# Side-chain changes in a minibinder against a DUF2493 protein

The target is a DUF2493 domain-containing protein from Hyphomicrobiales.

Target sequence: MDIGHGNGVERVAVVGSRERLDRHAVEAAIAALPAGTIVVSGGCRGVDSWAADAARARGLPVTELLPDLGGVRSRGEASRRYHERNQQVVDAADRVIAFVAPSRKGGTEDTIRRAQRAGKPVQIA

Starting binder sequence: MPSDDKIKEALEIIFDTAEANGMEIENVEPKLMTPNPFLRARAYRLVGGKRIPYIIEVKFSKEDQ

Here is the predicted structure of the unmutated complex.
């Protein structure tokens, strides 16, 4: 149901720290998106999943990008696969909404840095 | 599907186990979208030039699903 996908269709990545427990904040962010917005998710539990669920409940299309962990042989390879997924999320999005934790560490921060390098807007929530 | 935190923990268990036992990991095969999810690693030890194969498998409990 991608009605209204003409000019102005936006792809919005919603990512966040596992430390965030405020599901309603994520749901509110999804509710505020324009009709027809494509939600991009990394597939993690927490923020990513809450965003995907809320988007689906609104009838918004969801693109879910999971890391490919098949064939990894080392911690370094596993880490690279998670970072590759973060880049894929940024590549698939026009802008990012990031639910950060006070620590400002982890995969969410990596995604923020990648979006900033790509010149894509980041809304810190 | 198991949480991302549990998947990362399982990967560390696999790599820690291999290190502790002198094993080389050949690959890790995740099976996460099943009723009984697990990570399976194929590994080996070199003993006198021979590859001795091992499987390291971390299964996730029902409460992680």

All structures and outcomes described here are computed predictions, and binding has not been measured.

## 1. Variant I25F

I25F puts an aromatic ring in place of Ile25, on the binder's first strand. The starting design has no reliable placement on the target, so its residues have no assignable contacts. The variant is predicted to bind more weakly and is set aside. It also lacks a reliable placement, leaving the loss unexplained.

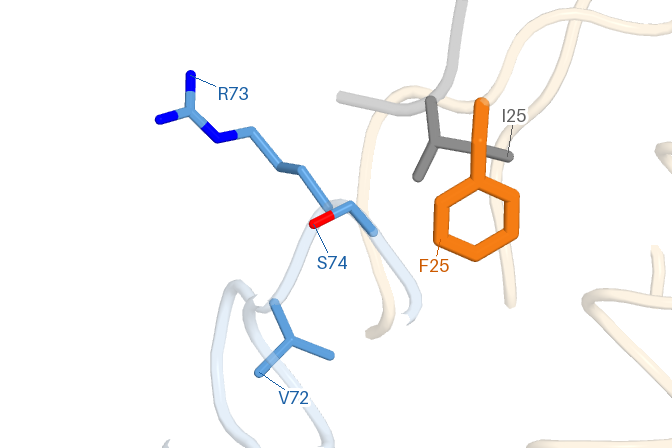
I25F near target Val72, Arg73 and Ser74, with the old side chain in gray, the new one in orange and target residues in blue. In every panel, a dashed line is a polar contact in that particular model; the description keeps to bonds found in a majority of the models.

## 2. Variant M1W

M1W replaces the binder's N-terminal Met1, which has no established partner, with bulky tryptophan. Predicted binding is about the same, and the binder's position remains uncertain. Met1 stays.

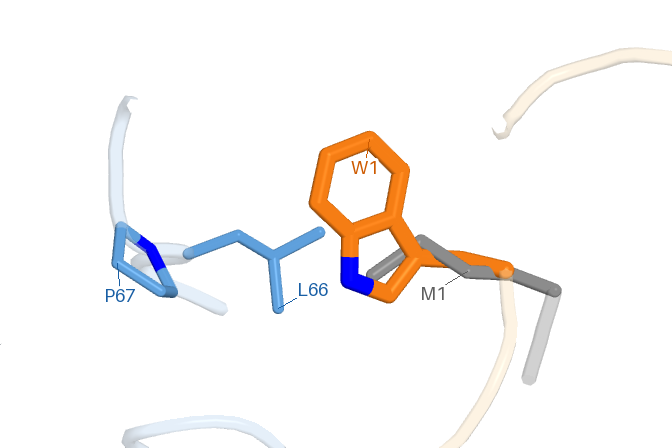
M1W near target Leu66 and Pro67, with the old binder laid onto the new pose.

## 3. Variant F15V

In the binder's first helix, F15V exchanges Phe15, whose contacts are undefined, for a small branched residue. The modelled interface deteriorates, and the change is dropped. No dependable pose emerges, though lost nonpolar surface or valine's low helix propensity could contribute.

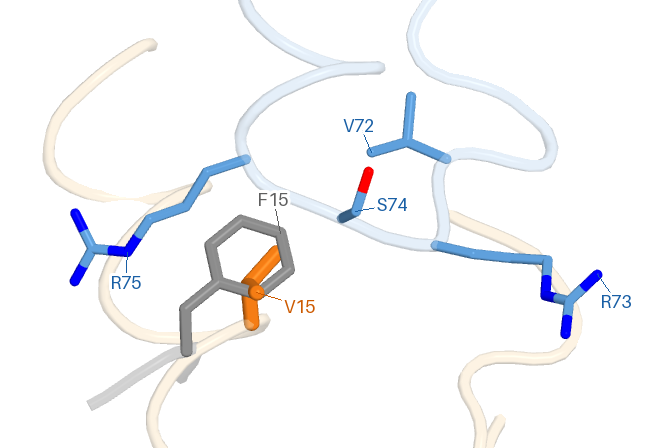
F15V beside target Val72, Arg73, Ser74 and Arg75.

## 4. Variant I25Q

I25Q returns to binder Ile25, still without known partners, and makes it polar. Binding is predicted to be weaker, with the placement unresolved, so isoleucine remains. Since phenylalanine also does worse, this strand position may prefer a branched aliphatic side chain.

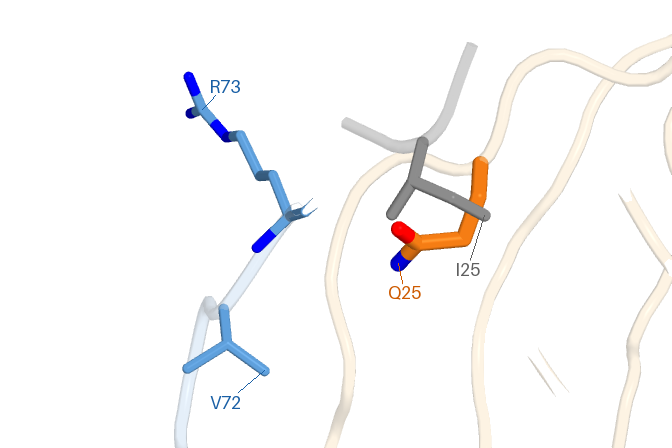
I25Q beside target Val72 and Arg73.

## 5. Variant F15I

F15I removes the ring of binder Phe15 while keeping more hydrophobic bulk than valine does. Compared with the starting design, the modelled interface deteriorates, and Phe15 is retained. Neither model gives trustworthy contacts, but hydrophobicity alone appears insufficient here.

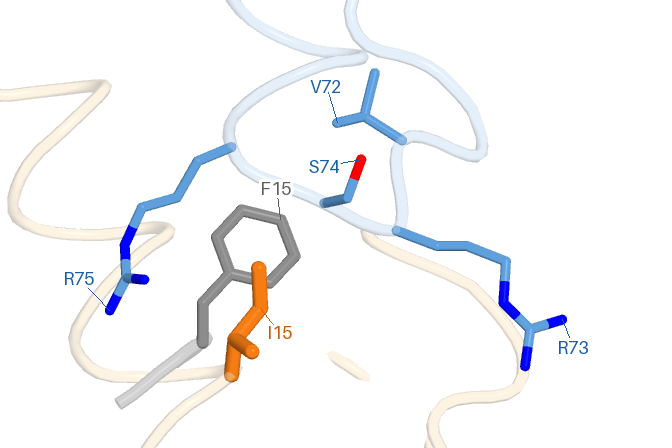
F15I with the target stretch from Val72 to Arg75.

## 6. Variant F15N

F15N puts a small polar amide at the same helical position of the binder. The variant is predicted to bind more weakly and is discarded. Its pose is uncertain too, but the loss of the ring, shared with valine and isoleucine, is a plausible cause.

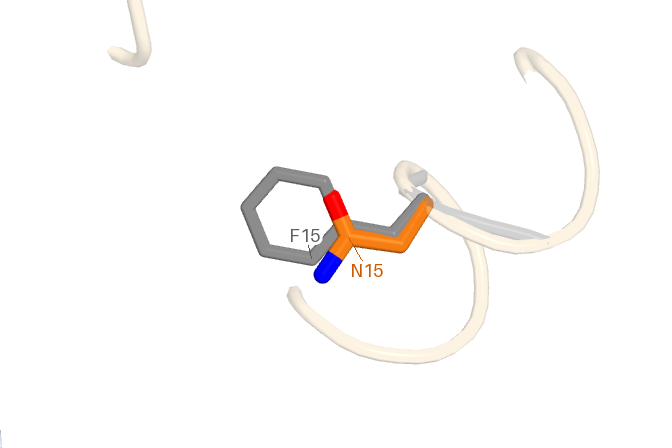
F15N with the old binder laid onto the new pose and no target residue close enough to draw.

## 7. Variant D64W

D64W swaps acidic Asp64, in the binder's C-terminal tail and without defined contacts, for tryptophan. The modelled interface is essentially unchanged. The binder still finds no settled site, and the change is not kept.

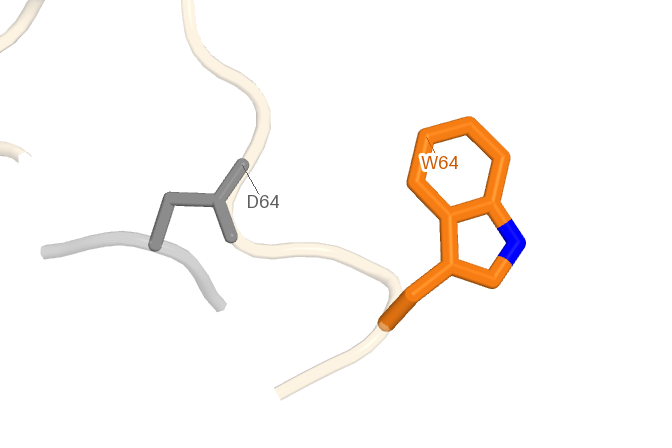
D64W with the old binder superposed on the new pose and no target residue within drawing range.

## 8. Variant D5Q

D5Q removes the negative charge of Asp5, early in the binder's first helix, where no partner can yet be assigned. Predicted binding weakens, so aspartate stays. Without a credible pose, contacts cannot account for the result.

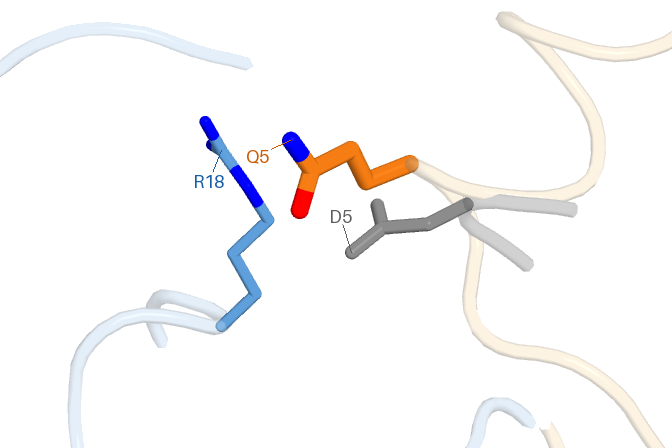
D5Q near target Arg18.

## 9. Variant N27D

On the binder's first strand, N27D gives Asn27, whose contacts are unknown, a negative charge with little change of shape. The variant is predicted to bind about as well as the starting design, which remains the best design so far. Its placement is still unclear.

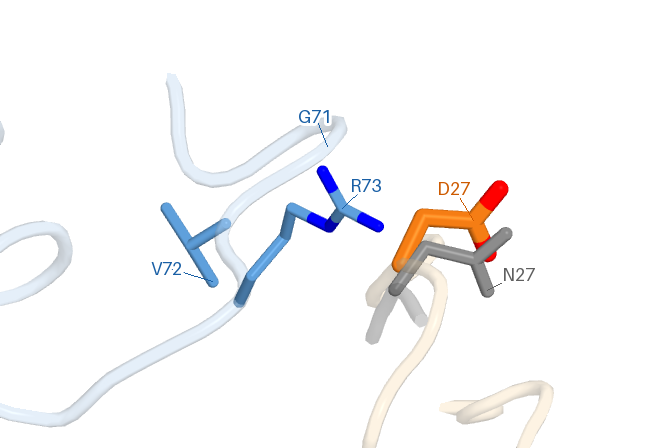
N27D near target Gly71, Val72 and Arg73.

## 10. Variant Q65W

Q65W replaces the binder's last residue, Gln65, which has no assigned partner, with tryptophan. The modelled interface neither improves nor deteriorates appreciably. The added ring does not settle the pose and is not carried forward.

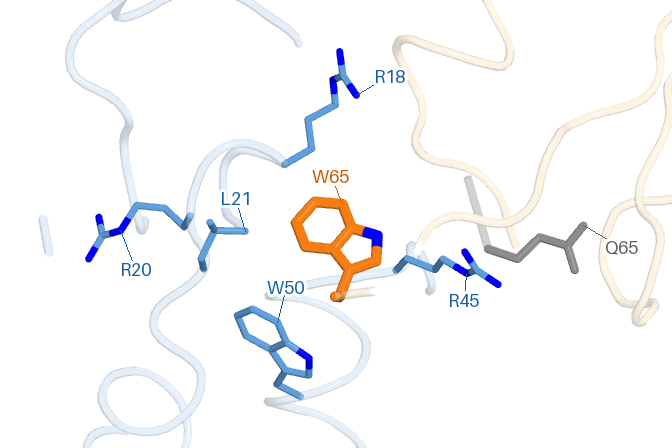
Q65W near target Arg18, Arg20, Leu21, Arg45 and Trp50, with the old binder laid onto the new pose.

## 11. Variant D4I

D4I turns Asp4, at the start of the binder's first helix and without defined contacts, into a hydrophobic residue. The modelled interface improves, and this becomes the best design so far.

The binder now adopts a well-defined pose, with Ile4 resting against target Cys44 and Pro67. Burying a carboxylate against these largely nonpolar loop residues would cost it favorable interactions with water. Isoleucine avoids that penalty and probably provides a hydrophobic anchor.

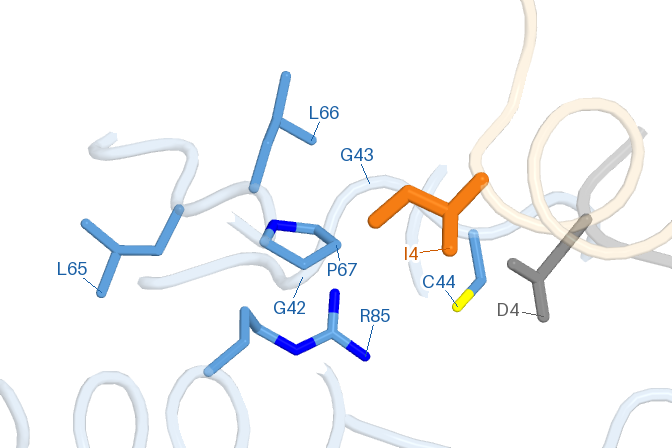
D4I among target Gly42, Gly43, Cys44, Leu65, Leu66, Pro67 and Arg85.

## 12. Variant V28Y

V28Y enlarges Val28 on the binder's first strand. The valine lies against target Val72, and its backbone forms hydrogen bonds with the backbones of target Gly71 and Val72. The variant is predicted to bind far more weakly and is rejected. The defined pose is lost, suggesting that tyrosine is too large to fit where the two main chains approach closely.

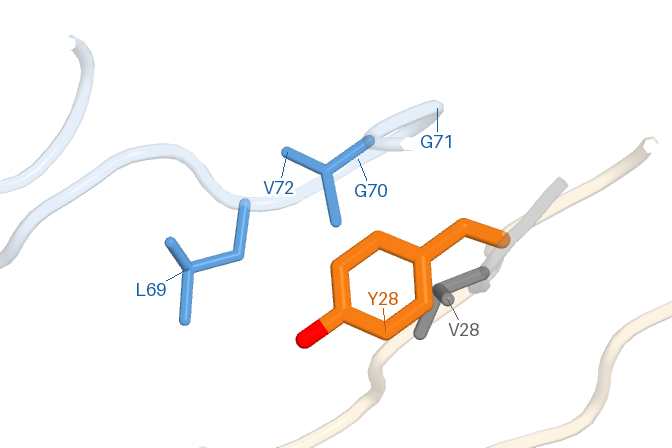
V28Y near target Leu69, Gly70, Gly71 and Val72, with the variant laid onto the earlier design's pose.

## 13. Variant N27D on the Ile4 background

N27D is now made in the design carrying D4I, where binder Asn27 only grazes target Gly71, Val72 and Arg73. Predicted binding holds level, and the change is not adopted. Asp27 sits against target Gly71, and binder Asp5 gains contact with target Arg45, but these additions bring no evident net benefit.

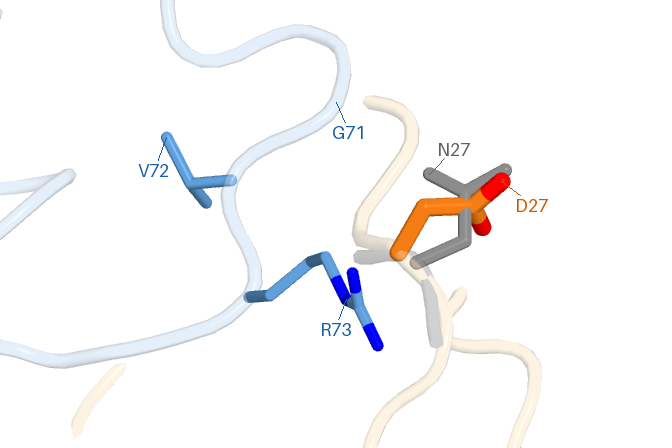
N27D alongside target Gly71, Val72 and Arg73.

## 14. Variant T34V

T34V exchanges a hydroxyl for a methyl group at Thr34, a binder loop residue with no consistent target contact. The modelled interface stays much as it was. Valine does not engage the target either, which likely explains the indifference, and threonine is retained.

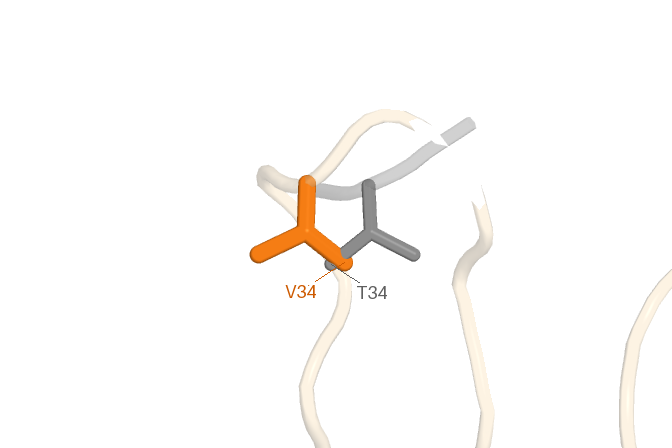
T34V, with no target residue near enough to show.

## 15. Variant E26K

E26K reverses the charge of Glu26, a residue on the binder's first strand that just brushes target Arg73. The reversal makes little difference to predicted binding and is not kept. Lys26 is equally marginal to Arg73, so charge here probably contributes little.

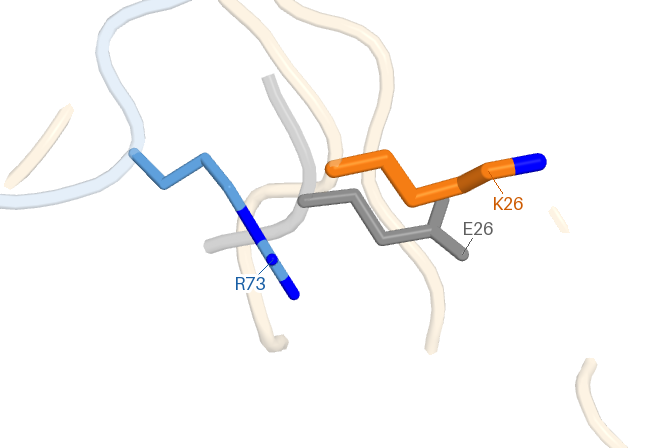
E26K near target Arg73.

## 16. Variant S3Y

S3Y places an aromatic side chain in the binder's N-terminal loop, where Ser3 contacts target Arg45. This variant is predicted to bind more tightly, and S3Y joins D4I in the best design so far.

Tyr3 also lies against Arg45, offering a broader surface to the long arginine side chain. Next to it, binder Ile4 gains a main-chain hydrogen bond to the backbone of target Gly43. Ile4 also now touches target Tyr82 and hydrogen-bonds to it through its own backbone. Part of the benefit may therefore come from seating the neighboring anchor more closely.

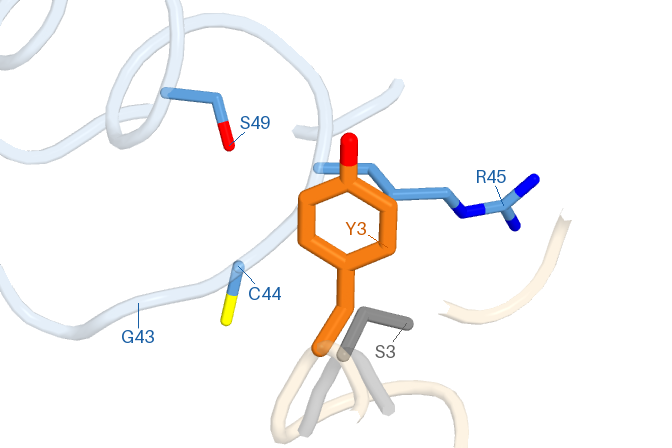
S3Y with target Gly43, Cys44, Arg45 and Ser49.

## 17. Variant V28L

V28L adds a carbon to binder Val28, which touches target Val72 and pairs with the main chain of Gly71 and Val72. The modelled interface improves, and the change is carried forward.

Leu28 preserves those interactions and also reaches target Leu69. Elsewhere, binder Glu9 gains a salt bridge to target Arg45, while binder Asn27 loses contact with target Gly71. Leucine plausibly fills a nonpolar space that valine leaves partly empty and that cannot accommodate a rigid tyrosine ring.

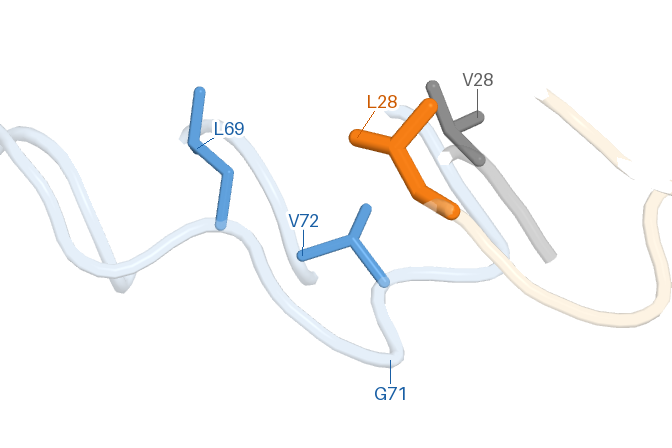
V28L with target Leu69, Gly71 and Val72.

## 18. Variant M1P

M1P substitutes proline for the binder's flexible Met1, which now lies against target Glu64 and Leu66. Tighter binding is predicted, making this the best design so far. Pro1 keeps only the Leu66 contact, so added packing at this position does not explain the gain. A compact, rigid terminus may cost less to order against the target.

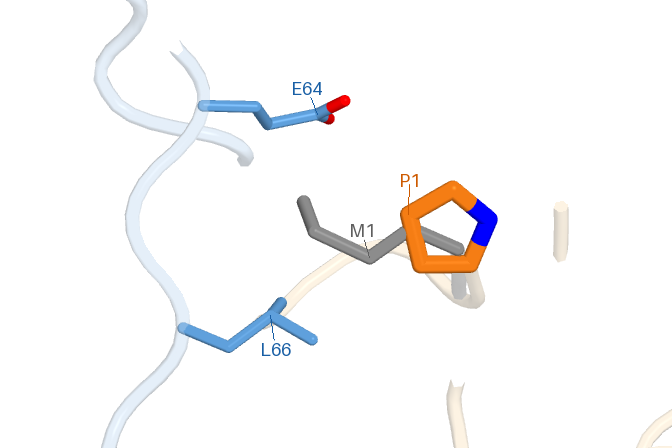
M1P near target Glu64 and Leu66.

## 19. Variant F15Y

F15Y adds a hydroxyl to binder Phe15, which nestles against target Ser74, Arg75 and Ala78. The modelled interface deteriorates sharply, and phenylalanine stays.

Tyr15 touches target Arg73, Ser74 and Arg75 but no longer Ala78. The hydroxyl may be hard to accommodate near that small nonpolar residue, displacing the ring. Together with the earlier valine, isoleucine and asparagine results, this suggests a site suited to an unsubstituted aromatic ring.

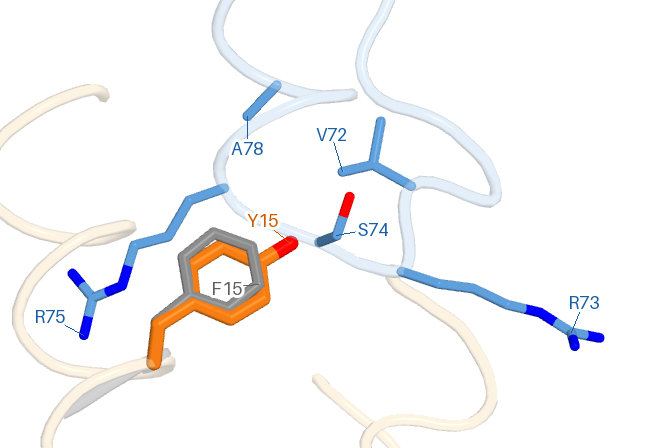
F15Y with target Val72, Arg73, Ser74, Arg75 and Ala78.

## The final design and what the target favors

The best design overall carries M1P/S3Y/D4I/V28L. It is predicted to bind far more tightly than the starting design, with a confidently modelled interface.

Final binder sequence: PPYIDKIKEALEIIFDTAEANGMEIENLEPKLMTPNPFLRARAYRLVGGKRIPYIIEVKFSKEDQ

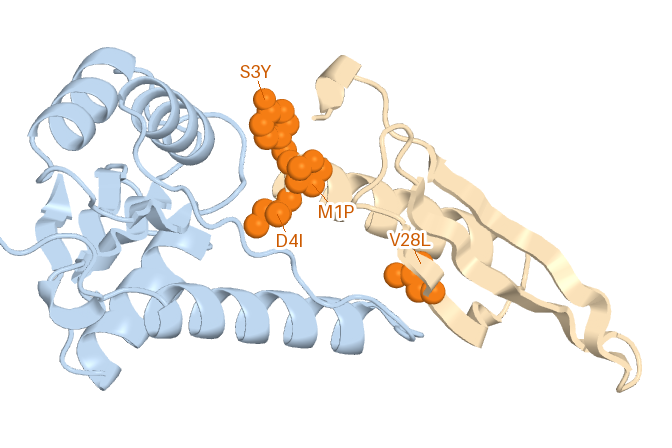
The final complex, with the target in pale blue, the binder in pale orange and the side chains changed by M1P/S3Y/D4I/V28L as orange spheres.

The predictions favor closely fitted hydrophobic anchors at binder positions 4, 15 and 28. Ile4 packs among target Gly43, Cys44, Leu66, Tyr82 and Arg85, with backbone hydrogen bonds to Gly43 and Tyr82. Phe15 supplies a nonpolar ring beside target Ser74, Arg75 and Ala78. Leu28 covers target Leu69 and Val72 while maintaining main-chain pairing with that loop. At the binder's N-terminus, proline is favored against target Leu66 and tyrosine against Cys44 and Arg45.

Around these anchors, acidic residues of the binder helix form modelled salt bridges with target arginines: Asp5 with Arg18 and Arg45, Glu9 with Arg45, and Glu12, Asp16 and Glu19 with Arg75. These charges appear worth preserving, although only Asp5 is varied, and before a pose is established.

The predictions disfavor aspartate at binder position 4, glutamine at 5, tyrosine at 28, and every tested replacement of Phe15 or of Ile25, which finally rests on target Arg73. The changes tried at binder positions 26, 27, 34, 64 and 65 offer no clear predicted gain.